# Single substitutions in a nanobody designed against a HEPN domain protein

The target was a HEPN domain-containing protein from Campylobacterales, and the sequence used may represent just one domain of it. The site was a largely helical surface with an adjoining stretch of loop. All structures and binding outcomes described here came from a model that predicts structure, and none was measured.

Target sequence: MSNLSAEWLKAAFSDIVVMDSIVGNDLITHMTAFHSQQCIEKSLKAILEYHGITIPRKHDILLINELVSEYILIADENMLDKINALYTDSRYPGDIGLLPYGKPTLKDAKEFYEFAQDIFNQVCTLLNIDPEEIKK

Starting nanobody (VHH, 114 residues): QVQLQESGGGLVQAGGSLRLSCAASGSISSSDSMGWYRQAPGKQREFVAISGSYAISYAGSVKGRFTISRDNAKNTVYLQMNSLEPEDTAVYYCNVVGIWNQYWGQGTQVTVSA

Predicted complex (target, then binder):
């Protein structure tokens, strides 16, 4: 039960490590957005795993957020929506040029990184999982 | 280094309210969360509430009765505790948690009399 939840969070932590290495690089801000989405998706899926709720085979973090809303309140749904859209477009090289907002700014990327970290930390707290144990 | 100072604990009758405060000295990252835990005599420390810049969570036992809030200008987190019950009697600890660091306060006693 909690073992599988910890595995989701170990995977999410890998995305944090990547973002920590690249968040200052304005050439690849879309990769920060991609990994922020992956971190959030995996963190929220850890909540579903912990409570025995069926985990959707989807990358739609707006959907997953609805499923976990009784456990965590994420106030900035506009940021979730933006990250969700950037994730979809960042997987296909030709689609980045079609984004309504273009590639994220460095400021946006830093906000996405902080947003993902906040959610990851709260999920570790909610599930009583020590982040130091995840880093092993 | 961050140091945490709790205040606002005390004795209150059941049904009453208290507001706890915790001021942090030092730098807190915008990605760090601040929260509250509590420990009753003979019991394990348990999560109460946590607030980050983007998300808030509550333990099921306090949801609807307790409200966490932050004043980022003062690096201070608050816990408004309403409809207090004797089972809420505990030492309440302030906590700051980030990816790389975690800090604890010394605790403040809350006693709820029947």
């Amino acid at each position: 039960m909690s073992n599988l939840s910890a595995e989701w969070l170990k995977a999410a932590f890998s995305d944090i490590v990547v973002m920590d290495s690249i968040v200052g690089n304005d050439l690849i801000t879309h990769m920060t957005a991609f990994h922020s989405q992956q971190c959030i998706e995996k963190s929220l899926k850890a909540i579903l795993e912990y409570h025995g709720i069926t985990i959707p085979r989807k990358h739609d973090i707006l959907l997953i957020n609805e499923l976990v809303s009784e456990y965590i309140l994420i106030a900035d749904e506009n940021m979730l929506d933006k990250i969700n859209a950037l994730y979809t477009d960042s997987r296909y090289p030709g689609d980045i040029g079609l984004l309504p907002y273009g590639k994220p700014t460095l400021k946006d990327a830093k906000e996405f990184y902080e947003f993902a970290q906040d959610i990851f930390n709260q999920v570790c707290t909610l599930l009583n999982i020590d982040p130091e144990e995840i880093k092993k | 280094q961050v140091q945490l100072q709790e205040s606002g604990g005390g004795l209150v009758q059941a049904g009453g309210s208290l507001r706890l405060s915790c001021a942090a000295s030092g730098s807190i990252s915008s990605s760090d969360s601040m929260g509250w835990y509590r420990q009753a005599p003979g019991k394990q420390r348990e999560f109460v509430a946590i607030s980050g810049s983007y998300a808030i969570s509550y333990a099921g036992s306090v949801k609807g009765r307790f409200t966490i809030s932050r004043d980022n200008a003062k690096n201070t987190v608050y816990l408004q505790m309403n409809s207090l019950e004797p089972e809420d009697t505990a030492v309440y600890y302030c906590n700051v948690v980030g990816i790389w660091n975690q800090y604890w306060g010394q605790g403040t006693q809350v006693t709820v009399s029947a």

Residues are numbered sequentially along each chain, not by an antibody scheme. In the starting model, the nanobody's CDR2 lay between the target's I72–A75 loop and the helix bearing E114, D118 and Q122. CDR1 met the same helix, and CDR3 reached over to target F13, I16 and K135. From the framework, Y37 and F47 rested against target T125, and K63 hydrogen-bonded to the backbone of target E70. Each step made one substitution in the working design, meaning the best sequence up to that point, and was judged against it.

Step 1. With A to N at position 55, in CDR2, computed binding went down sharply. The alanine had packed against target I72 and I74 while its backbone hydrogen-bonded to target D118 and Q122. The asparagine variant could not be placed reliably, so there were no new contacts to read. A larger, polar side chain was probably a poor match for a close space beside the isoleucines. The alanine stayed.

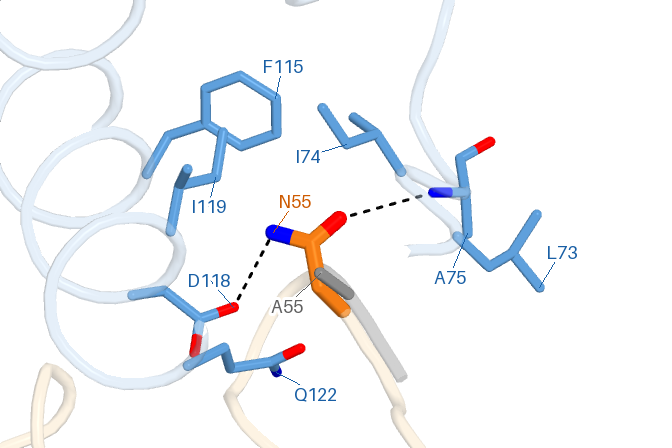
A to N at position 55 near target I74, D118 and Q122, with the old side chain in gray, the new one in orange and target residues in blue. Only one of the repeated predictions is pictured each time, with dashes for its possible hydrogen bonds; some don't hold up in repeat predictions, and the text doesn't count them.

Step 2. A to M at position 55 gave what was expected to be a weaker binder, and was set aside. Methionine kept the alanine's contacts and added packing against target D118, I119 and Q122. CDR3 also gained contacts, with target F13, Y113 and K135. In CDR1, however, S30 and S33 lost their hydrogen bonds to target E114 and D118, and S31 came away from target Q117. Making room for the longer side chain may have shifted the nanobody at the expense of CDR1.

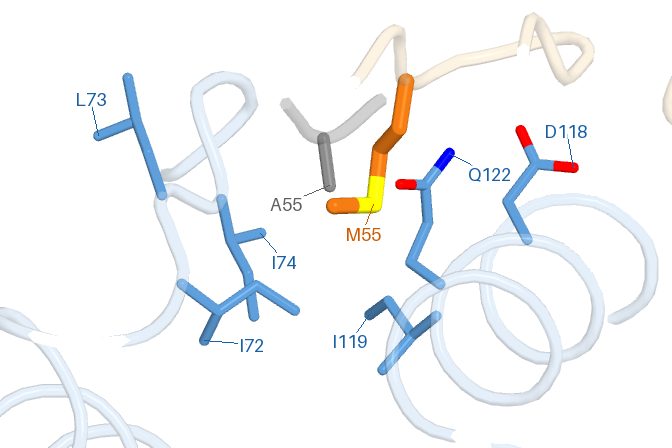
A to M at position 55, with target I72, I74, D118, I119 and Q122.

Step 3. Predicted affinity was far lower after Y to L at position 54, in CDR2. The tyrosine had lain against target M79, E114, F115 and D118, with its backbone hydrogen-bonded to the backbone of target A75 and to D118. With leucine, the model found no convincing arrangement of the complex. Leucine is hydrophobic but shorter and branched, and presumably could not cover the same surface as the flat ring. Tyrosine was retained.

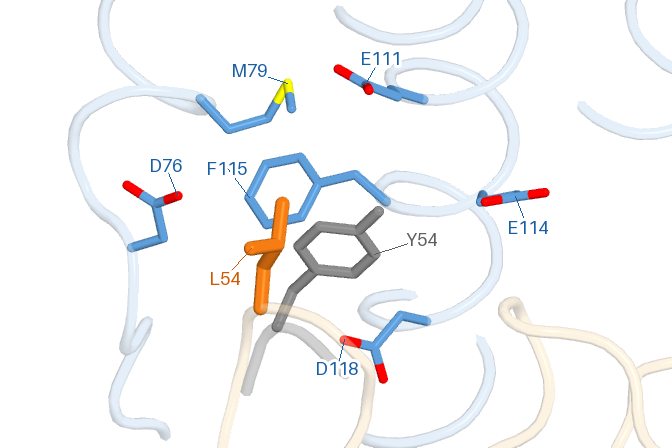
Y to L at position 54, among target M79, E114, F115 and D118.

Step 4. S to M at position 31, in CDR1, was predicted to be harmful and was not kept. Both side chains packed against target E114 and Q117, so the contacts did not explain the difference. One possibility is that a long, nonpolar chain gains little between such polar neighbours.

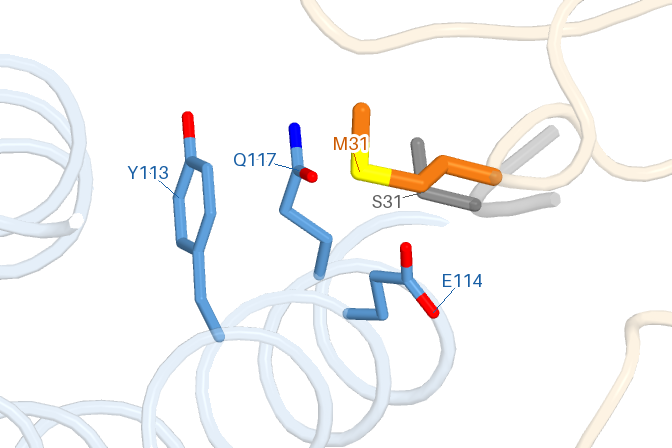
S to M at position 31, beside target E114 and Q117.

Step 5. The modelled interface deteriorated with I to L at position 99, in CDR3. Isoleucine had packed against target I16, Q117 and F120, with a backbone hydrogen bond to target K135. Leucine preserved all of this except the contact with Q117. Since the two residues are isomers, the result suggested that this mostly hydrophobic patch was sensitive to where the side chain branched. Isoleucine remained in place.

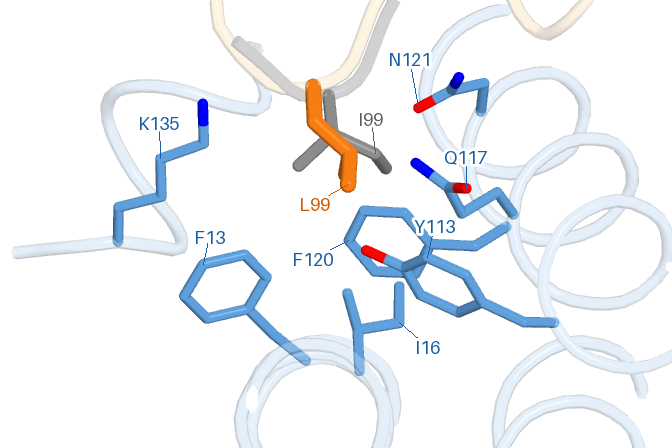
I to L at position 99, with target I16, Q117, F120 and K135.

Step 6. G to E at position 52, in CDR2, sent computed binding steeply down and was discarded. The glycine had only grazed target D118 and Q122, and the glutamate variant had no dependable pose. Glycine probably left room for the loop to sit close to the helix. Glutamate would add bulk there, along with a negative charge next to D118.

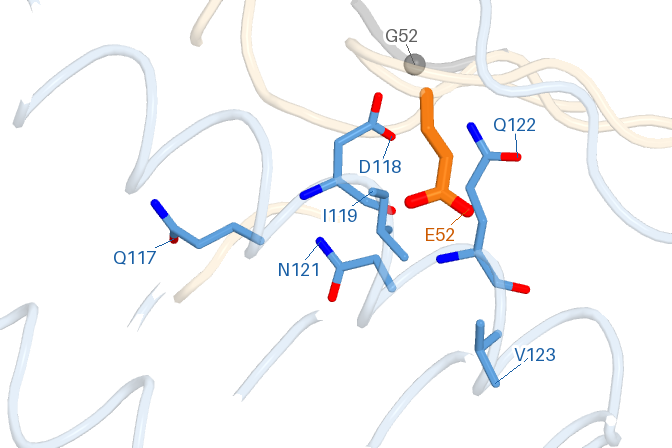
G to E at position 52, with the variant laid onto the earlier design's pose near target D118 and Q122.

Step 7. With S to Q at position 31, predicted affinity was lower. Glutamine still packed against target E114 and now hydrogen-bonded to target Q117. But the nanobody's S30 lost its hydrogen bond to E114, and its I99 lost contact with target I16. Since methionine had also fared worse, side-chain length seemed a likelier problem than polarity. The serine was kept.

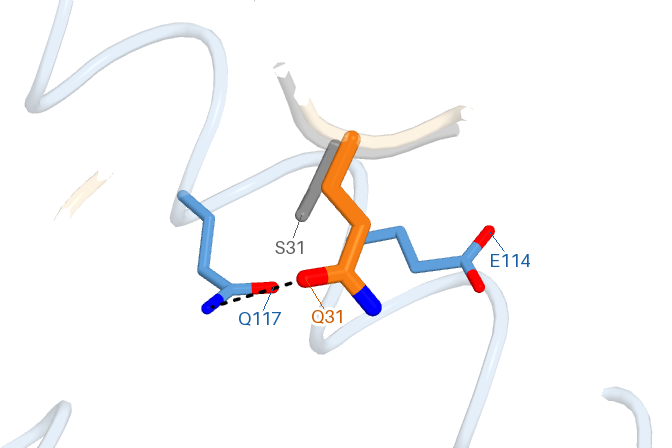
S to Q at position 31, next to target E114 and Q117.

Step 8. G to F at position 98, in CDR3, was expected to make a much weaker binder and was dropped. Like the glycine, the phenylalanine only brushed target N121, while the neighbouring I99 lost its packing against target Q117. That seemed too little to account for so large a fall. The loop may have relied on glycine's backbone freedom to present I99, and the ring found nothing to pack against in return.

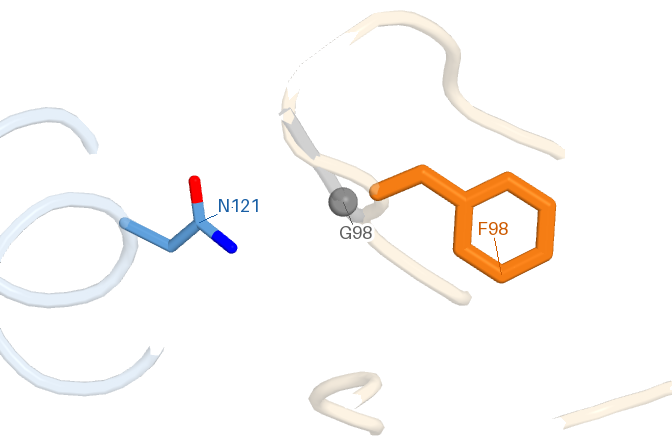
G to F at position 98, near target N121.

Step 9. The modelled interface improved with W to Y at position 100, in CDR3. Tyrosine kept the tryptophan's packing against target F13 and K135 and added a hydrogen bond to target D20. In CDR1, S31 also gained a hydrogen bond to target Q117. A phenol seemed well suited to this spot, offering a ring to the nonpolar surface and a hydroxyl to the nearby carboxylate. The Y100 variant became the working design.

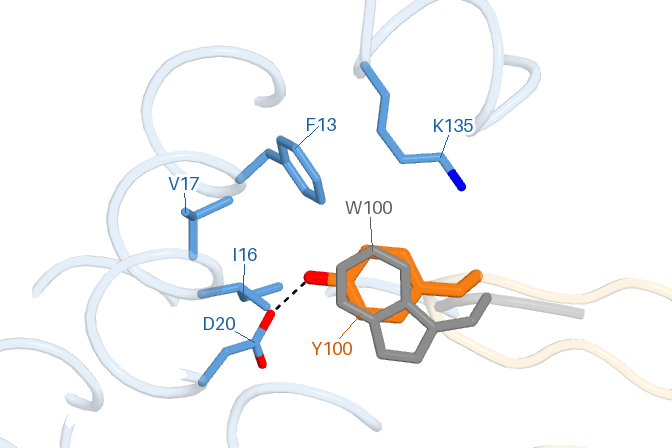
W to Y at position 100, with target F13, D20 and K135.

Step 10. Computed binding went up with S to G at position 33, in CDR1. The serine had hydrogen-bonded to target D118, whereas glycine made no lasting contact with the target. Nearby, though, the backbone of the nanobody's S31 gained a hydrogen bond to target N121. Removing the side chain may have let CDR1 settle better against the helix, and D118 still had partners in CDR2. The working design now carried G33 together with Y100.

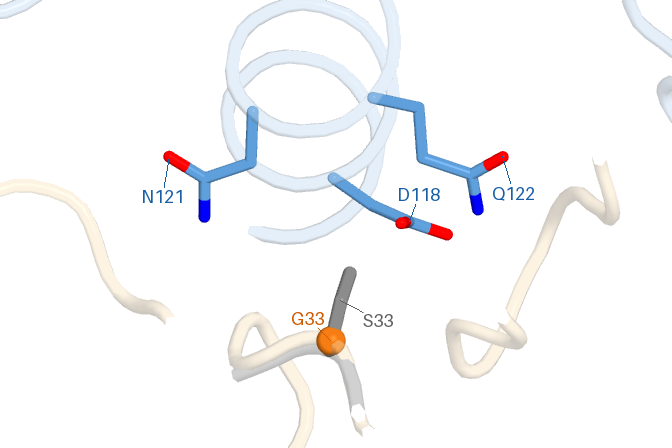
S to G at position 33, near target D118, N121 and Q122.

Step 11. G to S at position 52 was predicted to be very harmful. Where glycine had made only glancing contact, serine hydrogen-bonded to target D118 and Q122. Around it, the nanobody lost the bond from the S53 backbone to target D118, the packing of Y54 against target M79, and the bond from S31 to target Q117. Even a small side chain apparently displaced the loop, costing more than its own bonds returned. Glycine stayed.

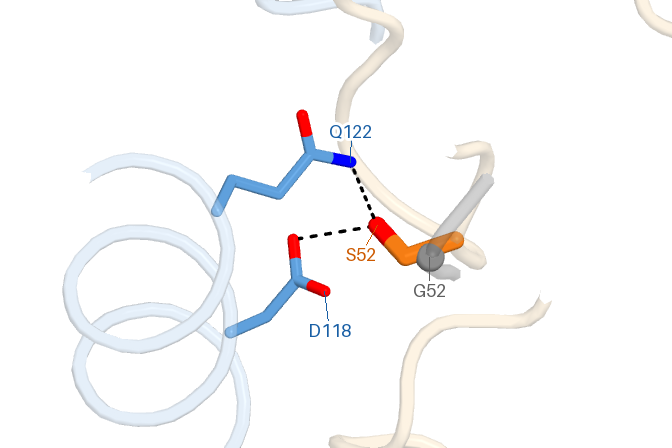
G to S at position 52, against target D118 and Q122.

Step 12. A to N at position 55, tried again with G33 and Y100 present, gave a far lower predicted affinity and was rejected. This time the pose could be read. Asparagine kept the backbone bonds and the contact with target I74, and added a hydrogen bond to target D118. It no longer packed against target I72, however, and the nanobody's S57 lost its backbone bond to target Q122. Taken with the methionine result, this pointed to a site that wanted a side chain both small and nonpolar.

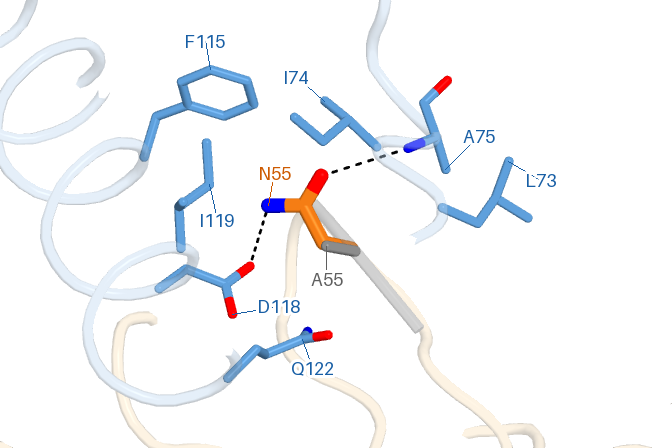
A to N at position 55, with target I74, D118 and Q122.

Step 13. The modelled interface deteriorated badly with S to D at position 57, in CDR2. The serine had hydrogen-bonded to target Q122 through both backbone and side chain, and had packed against target L126. No trustworthy pose emerged for aspartate. It is larger, cannot donate a hydrogen bond as the hydroxyl can, and would bring a charge beside a leucine, any of which could have mattered. The working design was unchanged.

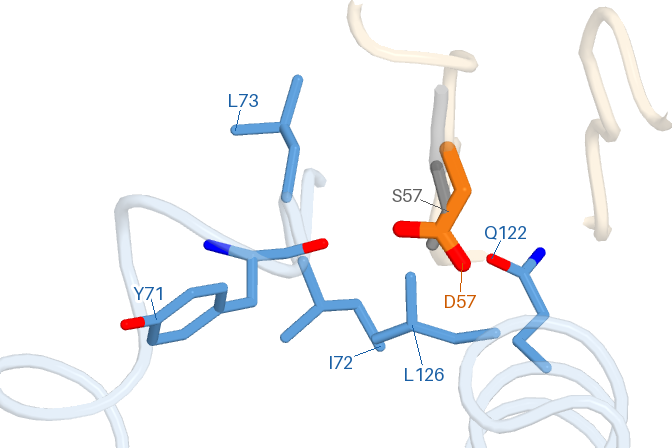
S to D at position 57, near target I72, L73, Q122 and L126.

Step 14. After Y to G at position 54, the nanobody was expected to be a far weaker binder, so the tyrosine stayed. Glycine removed the ring that had rested on target M79, E114, F115 and D118, and the model could not settle on a complex. Glycine could in principle make the same backbone bonds, so this result, like that for leucine, implied that the ring itself anchored CDR2.

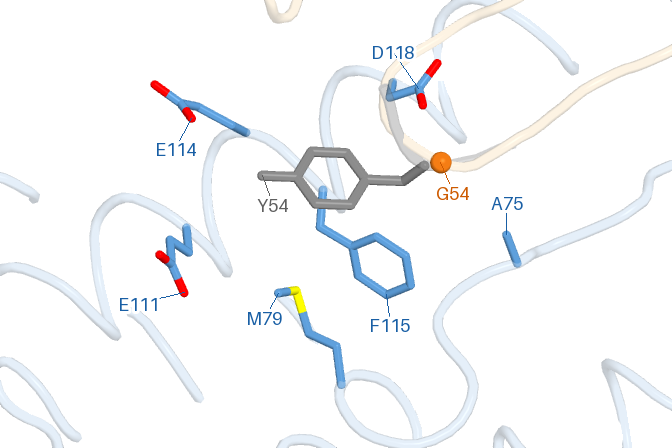
Y to G at position 54, with the variant laid onto the earlier design's pose near target A75, M79, F115 and D118.

Step 15. Computed binding fell a long way with G to N at position 52, which was not carried forward. The glycine's light contact with target D118 and Q122 gave way to an uncertain pose. Charged, small polar and amide side chains had now all fared much worse here. The simplest reading was a lack of room, although a backbone shape that only glycine adopts easily would also fit.

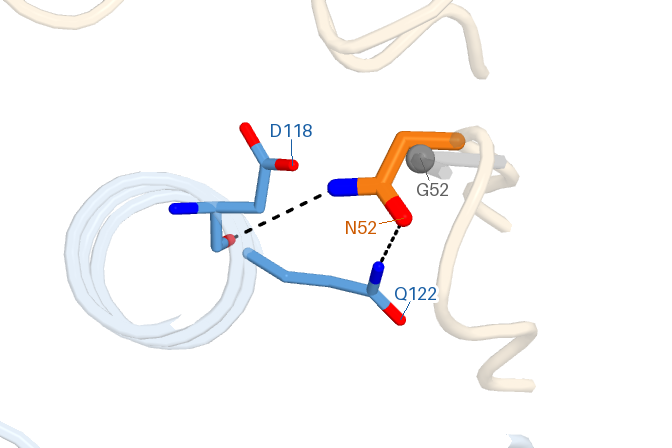
G to N at position 52, beside target D118 and Q122.

Step 16. I to N at position 99 was predicted to be strongly harmful, and isoleucine was retained. In the working design it packed against target F13, I16, Q117 and F120. Asparagine kept the Q117 contact and the backbone bond to target K135, but left F13, I16 and F120 behind. It gained a hydrogen bond to target N121, and the nanobody's I56 gained a backbone bond to target Q122. These evidently did not make up for the lost hydrophobic packing, much of which leucine had preserved with a milder penalty.

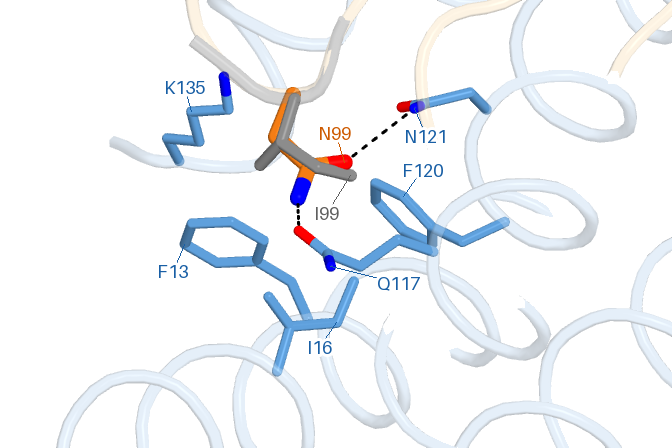
I to N at position 99, among target F13, I16, F120 and N121.

Step 17. Predicted affinity was much lower with S to W at position 57, and the serine was kept. Its hydrogen bonds to target Q122 and its packing against target L126 were replaced by no interpretable pose. An indole was probably too large for the space between the target's loop and helix. Along with the aspartate result, this argued for a small, neutral side chain able to bond to Q122.

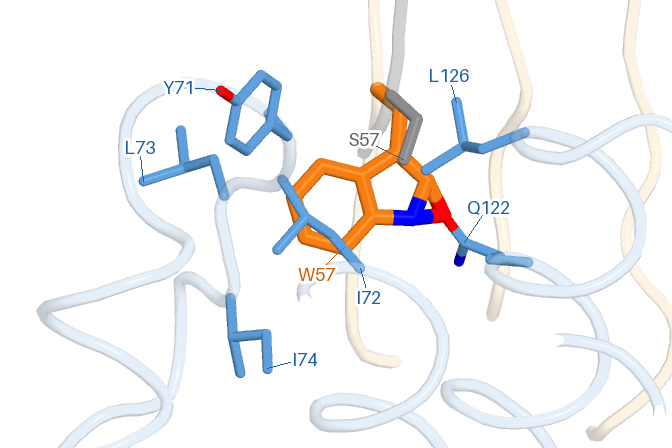
S to W at position 57, with target Y71, I72, L73, Q122 and L126.

The best design overall was the one reached at step 10, carrying W to Y at position 100 and S to G at position 33. It was expected to be a stronger binder than the starting nanobody, and its interface was modelled with confidence.

Final nanobody: QVQLQESGGGLVQAGGSLRLSCAASGSISSSDGMGWYRQAPGKQREFVAISGSYAISYAGSVKGRFTISRDNAKNTVYLQMNSLEPEDTAVYYCNVVGIYNQYWGQGTQVTVSA

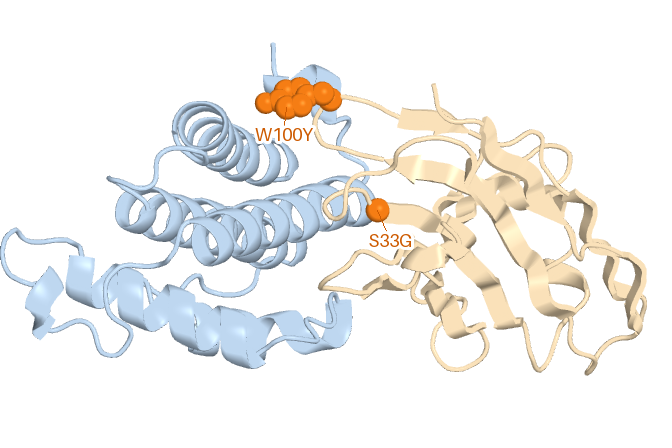
The whole final complex, with the target in pale blue, the nanobody in pale orange and the changed positions, 33 and 100, as orange spheres.

For this target, the predictions favored a CDR2 fitted closely between the I72–A75 loop and the helix bearing D118 and Q122, held largely by backbone hydrogen bonds. On the nanobody, that meant glycine at 52, a tyrosine ring at 54 against target M79 and F115, a small nonpolar alanine at 55, and serine at 57 bonded to target Q122. In CDR3 they favored glycine at 98, isoleucine at 99 for the hydrophobic patch of target F13, I16 and F120, and tyrosine at 100 to combine aromatic packing with a bond to target D20. CDR1 did best with small residues, serine at 31 and glycine at 33. The nanobody's S30, F47, I50, S53, I56 and K63 also contacted the target but were never varied.

The predictions argued against added bulk at 31, 52, 55, 57 or 98, against removing the ring at 54, and against polar side chains at 55 or 99. A new hydrogen bond coincided with better computed binding when the existing packing survived, and with worse when it came at the cost of established contacts.